# Nanobody mutations against a type I restriction enzyme R subunit

A lone leucine, set on a helix among largely polar neighbours, is the most distinctive residue of this site, which also takes in an adjoining loop. The target is the R subunit of a type I restriction enzyme from Fibrobacteraceae, or possibly one domain of it, and the binder is a nanobody (VHH). Nothing here is measured in a laboratory: both the structures and the effects of mutations are computational predictions.

Target sequence: MTKLDEILTANNFSNHDLVEMLPVNLNHKMVQKARLGKKPVPKHTQDLILQALNKLLLQNAAEVEGKVAKQYKRVEVFGNDEVASA

Starting nanobody: EVQLVESGGGLVQPGGSLTLSCAASGSTISSLVMAWYRQAPGKKRELVAGIWLNGGIFYMDSVKGRFTISRDNAKNSVYLQMNSLRAEDTAVYYCTAVDNDPGTSDPKQYWGQGTLVTVSS

Predicted structure:
Amino acid sequence: MTKLDEILTANNFSNHDLVEMLPVNLNHKMVQKARLGKKPVPKHTQDLILQALNKLLLQNAAEVEGKVAKQYKRVEVFGNDEVASA
Amino acid sequence: EVQLVESGGGLVQPGGSLTLSCAASGSTISSLVMAWYRQAPGKKRELVAGIWLNGGIFYMDSVKGRFTISRDNAKNSVYLQMNSLRAEDTAVYYCTAVDNDPGTSDPKQYWGQGTLVTVSS
Repeated sequence: MTKLDEILTANNFSNHDLVEMLPVNLNHKMVQKARLGKKPVPKHTQDLILQALNKLLLQNAAEVEGKVAKQYKRVEVFGNDEVASA
Repeated sequence: EVQLVESGGGLVQPGGSLTLSCAASGSTISSLVMAWYRQAPGKKRELVAGIWLNGGIFYMDSVKGRFTISRDNAKNSVYLQMNSLRAEDTAVYYCTAVDNDPGTSDPKQYWGQGTLVTVSS
């Protein structure tokens, strides 16, 4: 399982929840492909997903008392730049 | 320990403007993700706008084009300029800071006490 999939599952976030954070730039298909990890995720898509994830975590912390909105770095979710260079 | 103090709230008519301030102490805001939230009576607290560590700015759709977030590192403060205010912007506004690396291991999030904005005729 990809790290992205682990994070979304652990927080009970759906693909739709993530898409709603950047609905012009993301769609369900992009998020699902990134969660499955069968092909490299392009760097610009990694940036969009990272931005959406960190926004969603901030929004979730507003709704759940005591929740800390950890803000992930790209390498924590997608690993090193090797994946993006393919 | 990070402390956040909001100010600038008040009563304003629809279409009016206010500037909220959030003064931080105990850490440099350039090392923190800073954001504004609001909570209207009977509603859940919602994200409004924020500043990423790299200085990038985001807004939620409900306030885009009307609100401007900014930061002044010299004053260790974050501001929310609110223009074209509407009745639905009435809420207690909270400043928050996320410290991903507080010198131990676990991220921490800090909240101010809130400042009330009332938009009414």

Numbering runs sequentially along each chain and follows no antibody scheme. At the start, the leucine, target Leu58, is surrounded by binder Tyr37, Leu47, Trp52 and Phe58, while CDR3 lies along the target loop from Val68 to Gln71. Each round is compared with the parent sequence, meaning the best design so far.

## Round 1: F58Q

F58Q, in CDR2, is expected to reduce affinity and is not kept. Binder Phe58 rests against target Lys55 and Leu58. Glutamine stays against Lys55 and hydrogen-bonds to it and to target Gln51, but loses Leu58. Polar bonds, which compete with water, apparently do not make up for the lost hydrophobic contact.

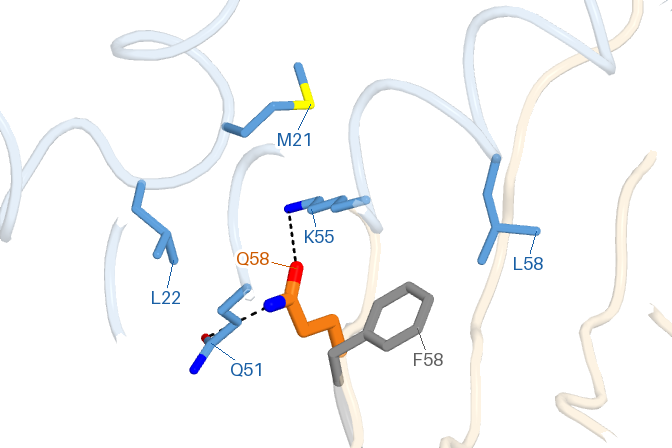
F58Q beside target Gln51, Lys55 and Leu58, with the old side chain in gray, the new one in orange and target residues in blue. Each close-up shows one of several predicted models, with close polar atoms joined by dashes; the text follows the consensus of the predictions, so the two can differ.

## Round 2: T28S, V33T, W52F

With T28S and V33T in CDR1 and W52F in CDR2, the modelled interface improves, and all three enter the parent sequence. Binder residue 28 has no stable target contact in either form, and Thr33 meets target Gln71 as valine does. The smaller ring of Phe52 keeps target Asn54 and Lys55 while exchanging Leu58 for Gln51. This is the clearest structural change, but the gain cannot be assigned to any one mutation.

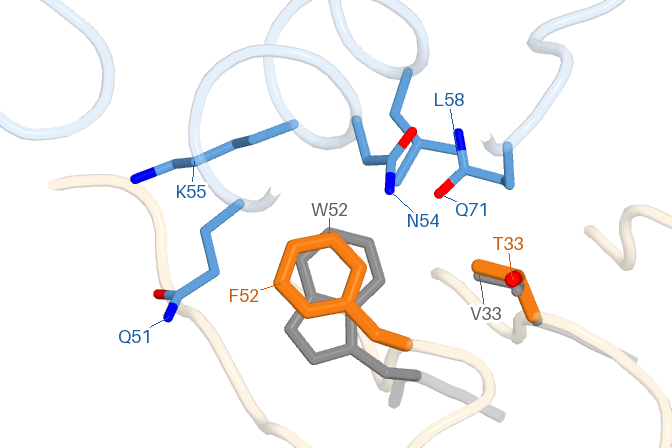
W52F and V33T with target Gln51, Asn54, Lys55, Leu58 and Gln71.

## Round 3: D106E, K108A

The CDR3 pair D106E and K108A is predicted to be beneficial and is carried forward. Neither acid at binder position 106 holds a target contact, and residue 108 only grazes target Val68 before and after. The pair removes a positive charge near a lysine-rich loop, which might ease repulsion, but the contacts themselves do not explain the gain.

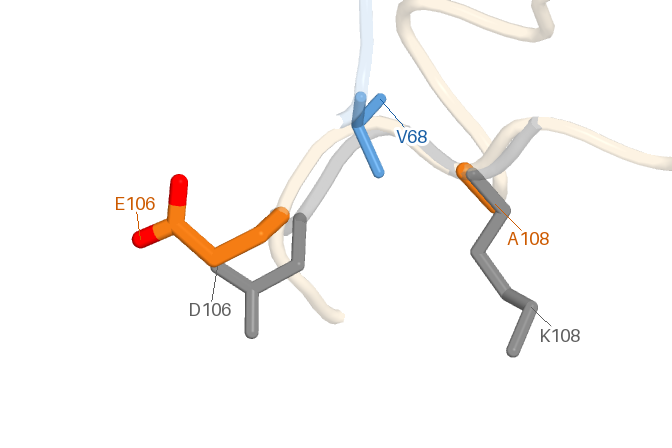
K108A and D106E with target Val68.

## Round 4: F52Y, V98I, D101T

Combining F52Y in CDR2 with V98I and D101T in CDR3 is expected to hurt, so the parent sequence stands. Binder Tyr52 retains the helix contacts of phenylalanine and adds a hydrogen bond to the backbone of target Gln51. Ile98, like valine, lies against target Ala69 and Gln71, and residue 101 remains without a lasting partner. No contact is lost, leaving the cause unclear.

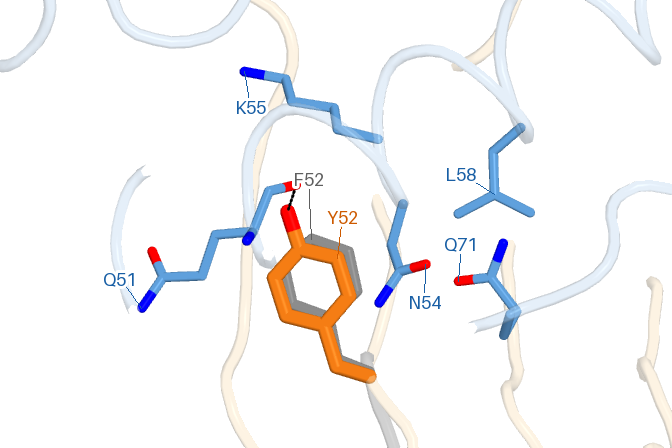
F52Y among target Gln51, Asn54, Lys55, Leu58 and Gln71.

## Round 5: N54D

N54D, in the binder's CDR2, is predicted to be deleterious and is dropped. Neither side chain engages the target consistently, but framework Met60 loses its contact with target Lys55. The effect may be indirect, perhaps through the new charge altering how CDR2 sits.

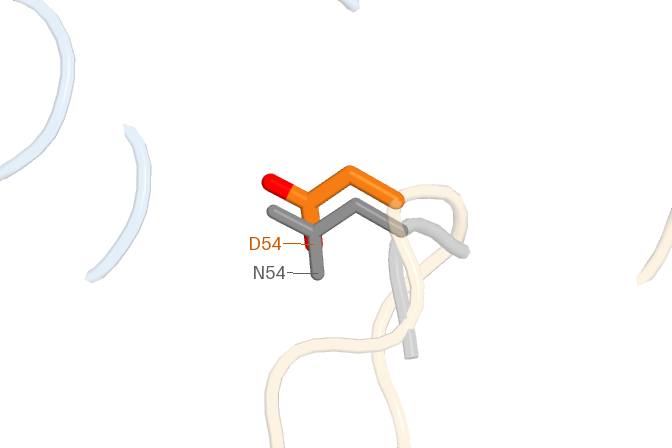
The binder's N54D mutation, with no target residue near enough to be drawn.

## Round 6: A35R, F52I, N100Y

The modelled interface deteriorates sharply with A35R, F52I and N100Y, one in each CDR, and none is retained. In the parent sequence, Ala35 brushes target Leu58, Phe52 lies on the helix, and Asn100 hydrogen-bonds to the backbone of target Gln71. The variant cannot be placed reliably on the target, so its contacts are unknown. A long, charged arginine may fit poorly beside the leucine, but any of the three mutations could be responsible.

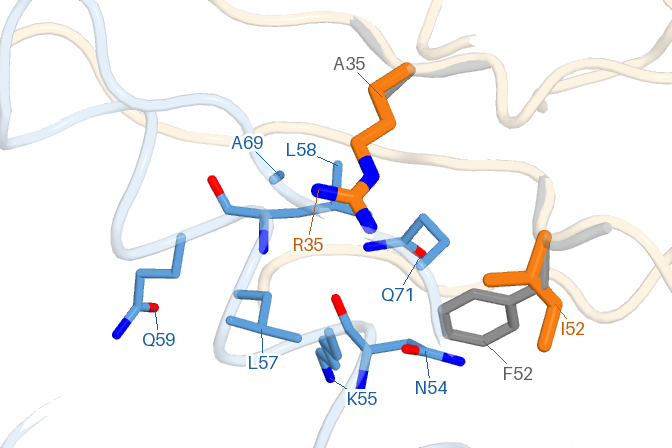
F52I and A35R, overlaid on the earlier design's pose, near target Asn54, Lys55, Leu58 and Gln71.

## Round 7: S31R, T33V

S31R and the reversion T33V, both in CDR1, are predicted to be neutral together and are not adopted. Binder residue 31 finds no steady partner as serine or arginine. Valine and threonine, similar in shape, both touch target Gln71, which suggests that the hydroxyl of Thr33 is dispensable.

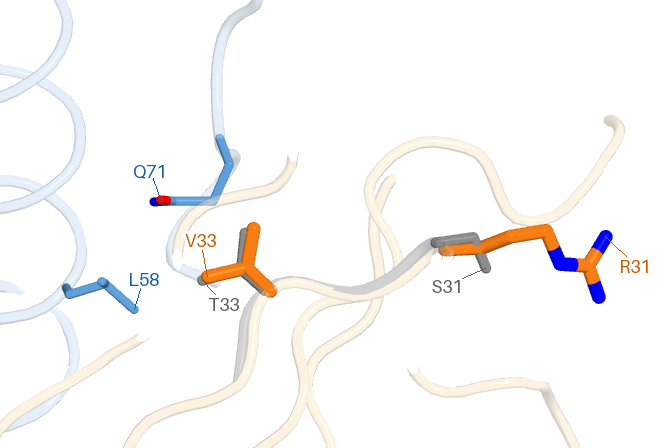
T33V and S31R with target Leu58 and Gln71.

## Round 8: N100L

N100L, in CDR3, is expected to reduce affinity greatly, and asparagine stays. Leucine still lies against target Gln71 and also reaches Lys73, but its side chain cannot make the hydrogen bond that Asn100 forms with the Gln71 backbone. Because the two residues are close in size, this single mutation points to that bond as an important anchor.

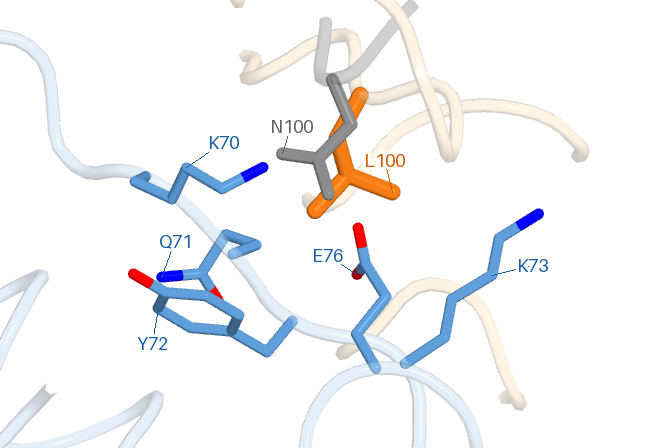
N100L alongside target Lys70, Gln71, Tyr72 and Lys73.

## Round 9: V98W

The CDR3 mutation V98W is predicted to be strongly deleterious and is discarded. Tryptophan keeps valine's contacts with target Ala69 and Gln71, reaches Leu58 and hydrogen-bonds to the Ala69 backbone. Its neighbours pay for this: binder Tyr37 no longer nestles against target Leu58, Pro107 leaves target Lys70, and Gln109 loses its own bond to Ala69. The bulky ring probably crowds a space that valine already fits.

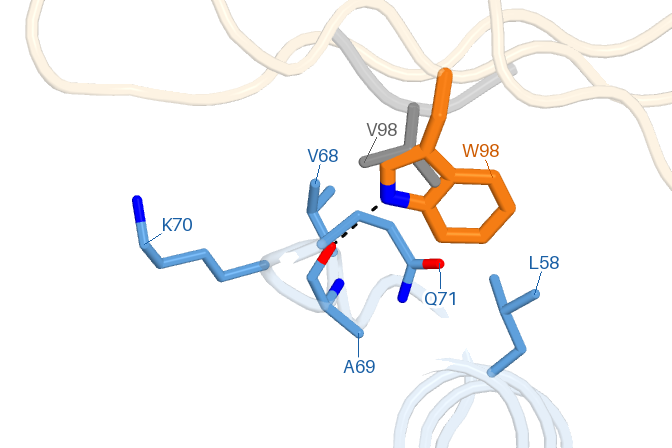
V98W with target Leu58 and the loop from Val68 to Gln71.

## Round 10: Q109M

Q109M, in CDR3, is expected to enhance affinity and joins the parent sequence. Binder Gln109 touches target Val68 and hydrogen-bonds to the backbone of Ala69. Methionine gives up that bond and settles against target Ala61, Val68 and Ala69. A flexible, nonpolar side chain seems the better match for this small hydrophobic patch, so not every bond to the target backbone needs preserving.

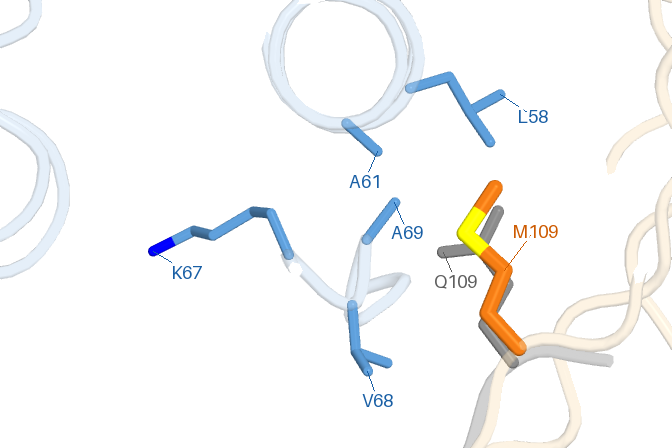
Q109M near target Ala61, Val68 and Ala69.

## Round 11: F52T, L53D, Y59L

The modelled interface holds about level with the CDR2 mutations F52T, L53D and Y59L, and the parent sequence is unchanged. Binder Thr52 loses the ring's contacts with the helix, while Phe58 picks up target Gln51 and Asn54. Residues 53 and 59, previously only glancing the target, now engage it: Asp53 forms a salt bridge with Lys73, and the Leu59 backbone hydrogen-bonds to Lys55. These gains may offset the missing ring.

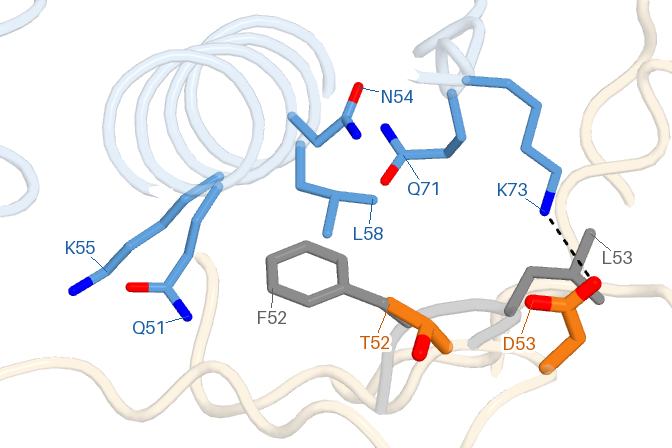
F52T and L53D with target Gln51, Asn54, Lys55 and Lys73.

## Round 12: F52H

F52H, in CDR2, is expected to hurt and is not taken forward. Histidine hydrogen-bonds to target Asn54 and the Tyr72 backbone and touches Gln71, while binder Leu53 gains contact with target Lys73. However, residue 52 leaves target Gln51 and Lys55, and binder Met60 also loses Lys55. The polar ring may draw CDR2 toward the loop without the compensation on the helix seen in round 11.

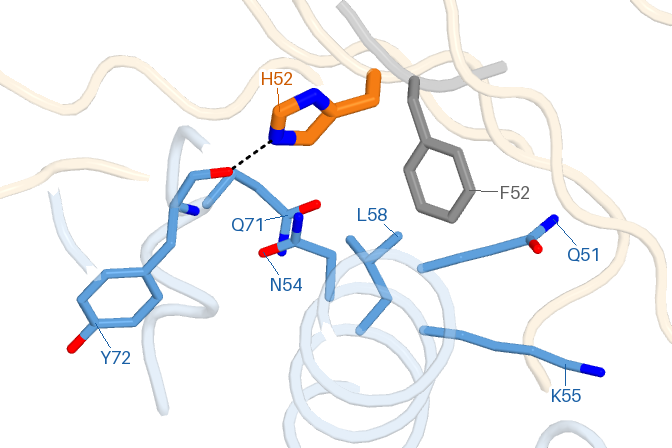
F52H among target Gln51, Asn54, Lys55, Gln71 and Tyr72.

## Round 13: F58M, A108L

Together, F58M in CDR2 and A108L in CDR3 are expected to reduce affinity markedly, and both are rejected. Binder Met58 keeps target Lys55 but loses Leu58, and Met60 again parts from Lys55. Residue 108 still only skims target Val68. The resemblance to round 1 makes position 58 the likelier cause, although this pair does not isolate it.

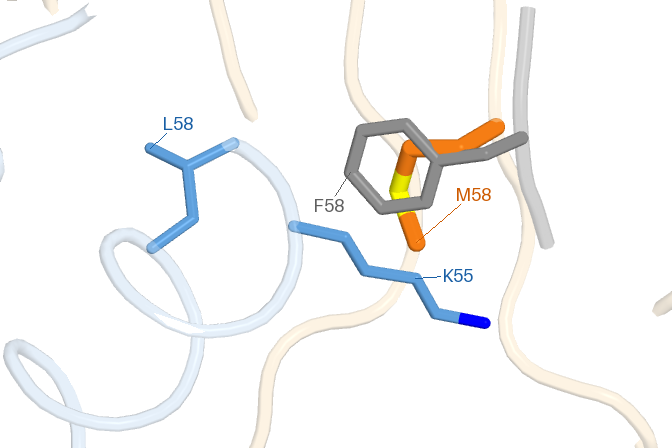
F58M with target Lys55 and Leu58.

## Round 14: L53E

L53E, in CDR2, is predicted to be neutral, so leucine remains. Glutamate turns a marginal contact with target Lys73 into a salt bridge. The attraction may do little more than repay the cost of stripping water from the charges and restraining two flexible side chains.

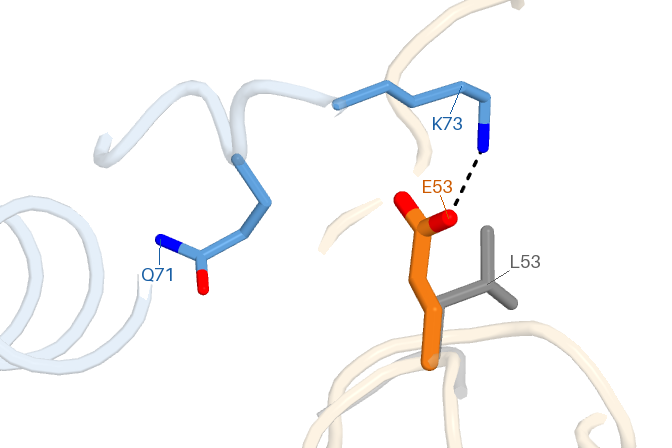
L53E with target Gln71 and Lys73.

## Round 15: V98F, N100W, M109F

With V98F, N100W and M109F in CDR3, the modelled interface deteriorates severely, and the parent sequence is kept. There, Val98 and Asn100 contact target Gln71, and Met109 covers the patch around target Val68. No trustworthy binding arrangement emerges for the variant. Crowding and loss of the asparagine's hydrogen bond would agree with rounds 8 and 9, but the individual effects cannot be separated.

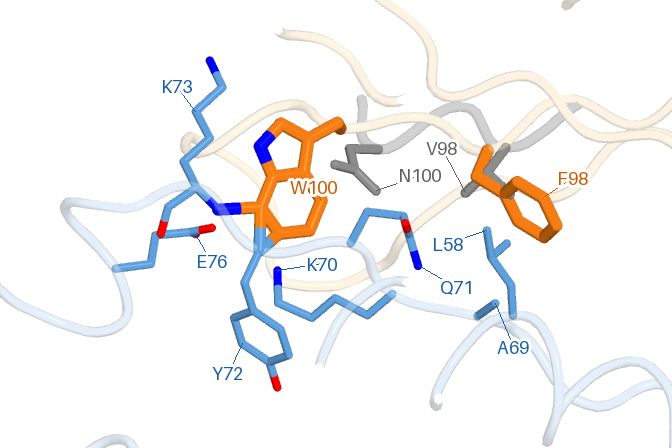
N100W and V98F with target Leu58, Ala69, Gln71 and Lys73.

## Round 16: F52W, L53V

The CDR2 pair F52W and L53V is expected to leave affinity about the same and is not adopted. Binder Trp52 covers target Gln51, Asn54 and Lys55 as phenylalanine does, and adds a hydrogen bond to Gln71. Val53 loses leucine's faint touch on target Lys73. Either ring appears acceptable, a further reason not to credit round 2 to W52F alone.

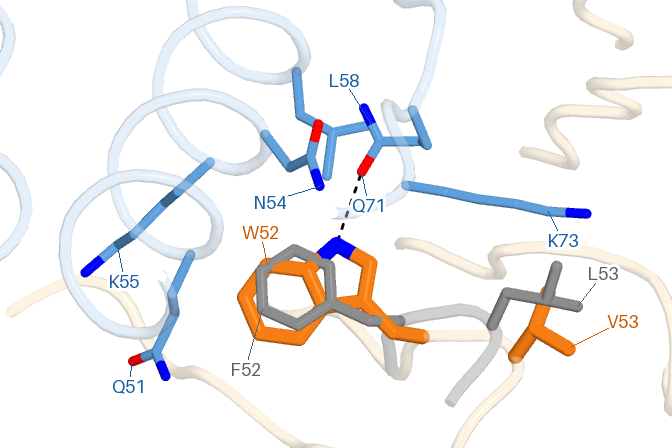
F52W and L53V with target Gln51, Asn54, Lys55, Gln71 and Lys73.

## Round 17: Y59F

Y59F, in CDR2, is predicted to be neutral, and tyrosine is retained. Binder Tyr59 makes only slight contact with target Lys55, whereas Phe59 hydrogen-bonds to it through the backbone, as Leu59 does in round 11. The tyrosine hydroxyl seems to contribute little.

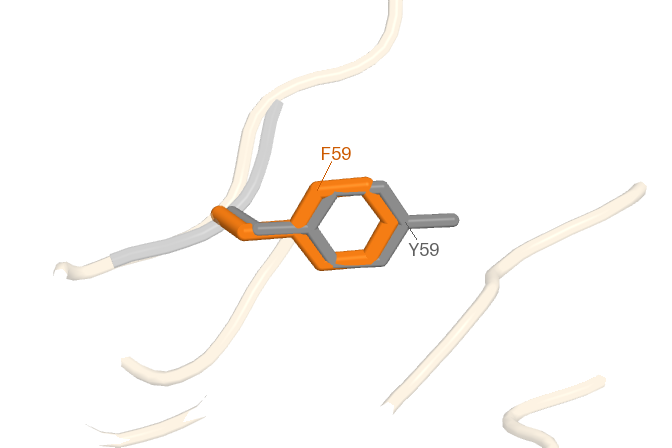
Y59F, with no target residue within drawing distance.

## Final design

The best design overall is the parent sequence established in round 10, carrying T28S, V33T, W52F, D106E, K108A and Q109M. Its interface is modelled with confidence and is predicted to be far better than that of the starting nanobody.

Final sequence: EVQLVESGGGLVQPGGSLTLSCAASGSSISSLTMAWYRQAPGKKRELVAGIFLNGGIFYMDSVKGRFTISRDNAKNSVYLQMNSLRAEDTAVYYCTAVDNDPGTSEPAMYWGQGTLVTVSS

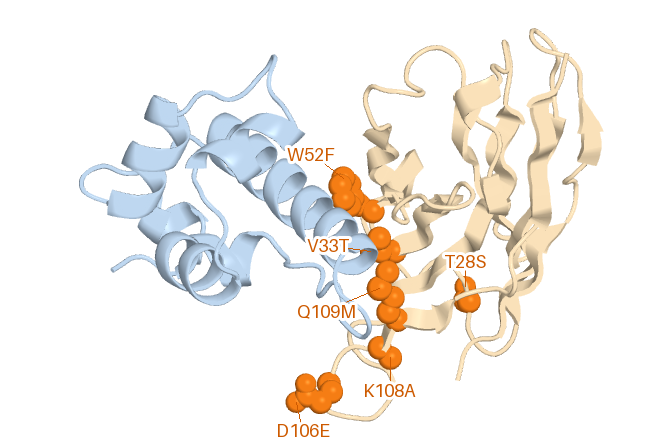
The final complex, with the target in pale blue, the binder in pale orange and side chains that differ from the start as orange spheres.

## What the target wants from a binder

On the helix, the predictions favor hydrophobic cover for target Leu58 and continued contact with Lys55. Phenylalanine at binder position 58 supplies both. It is joined by framework Tyr37 and Leu47 on Leu58 and by Met60 on Lys55. These three are never mutated, but every variant seen to lose the Met60 contact fares worse. Position 52 appears to accept phenylalanine or tryptophan, and even threonine alongside other CDR2 changes, whereas histidine is disfavored.

Along the loop, the predictions favor asparagine at binder position 100 for its bond to the target Gln71 backbone, a compact valine at 98, and methionine at 109 against target Ala61, Val68 and Ala69. A small branched residue at 33 and Pro107 complete this surface.

The changes to avoid, according to the predictions, are removing the ring at 58, replacing the amide at 100, placing a large aromatic at 98 and introducing aspartate at binder position 54. A salt bridge to target Lys73 brings no evident gain, and extra hydrogen bonds are not expected to help when they displace existing packing on the helix.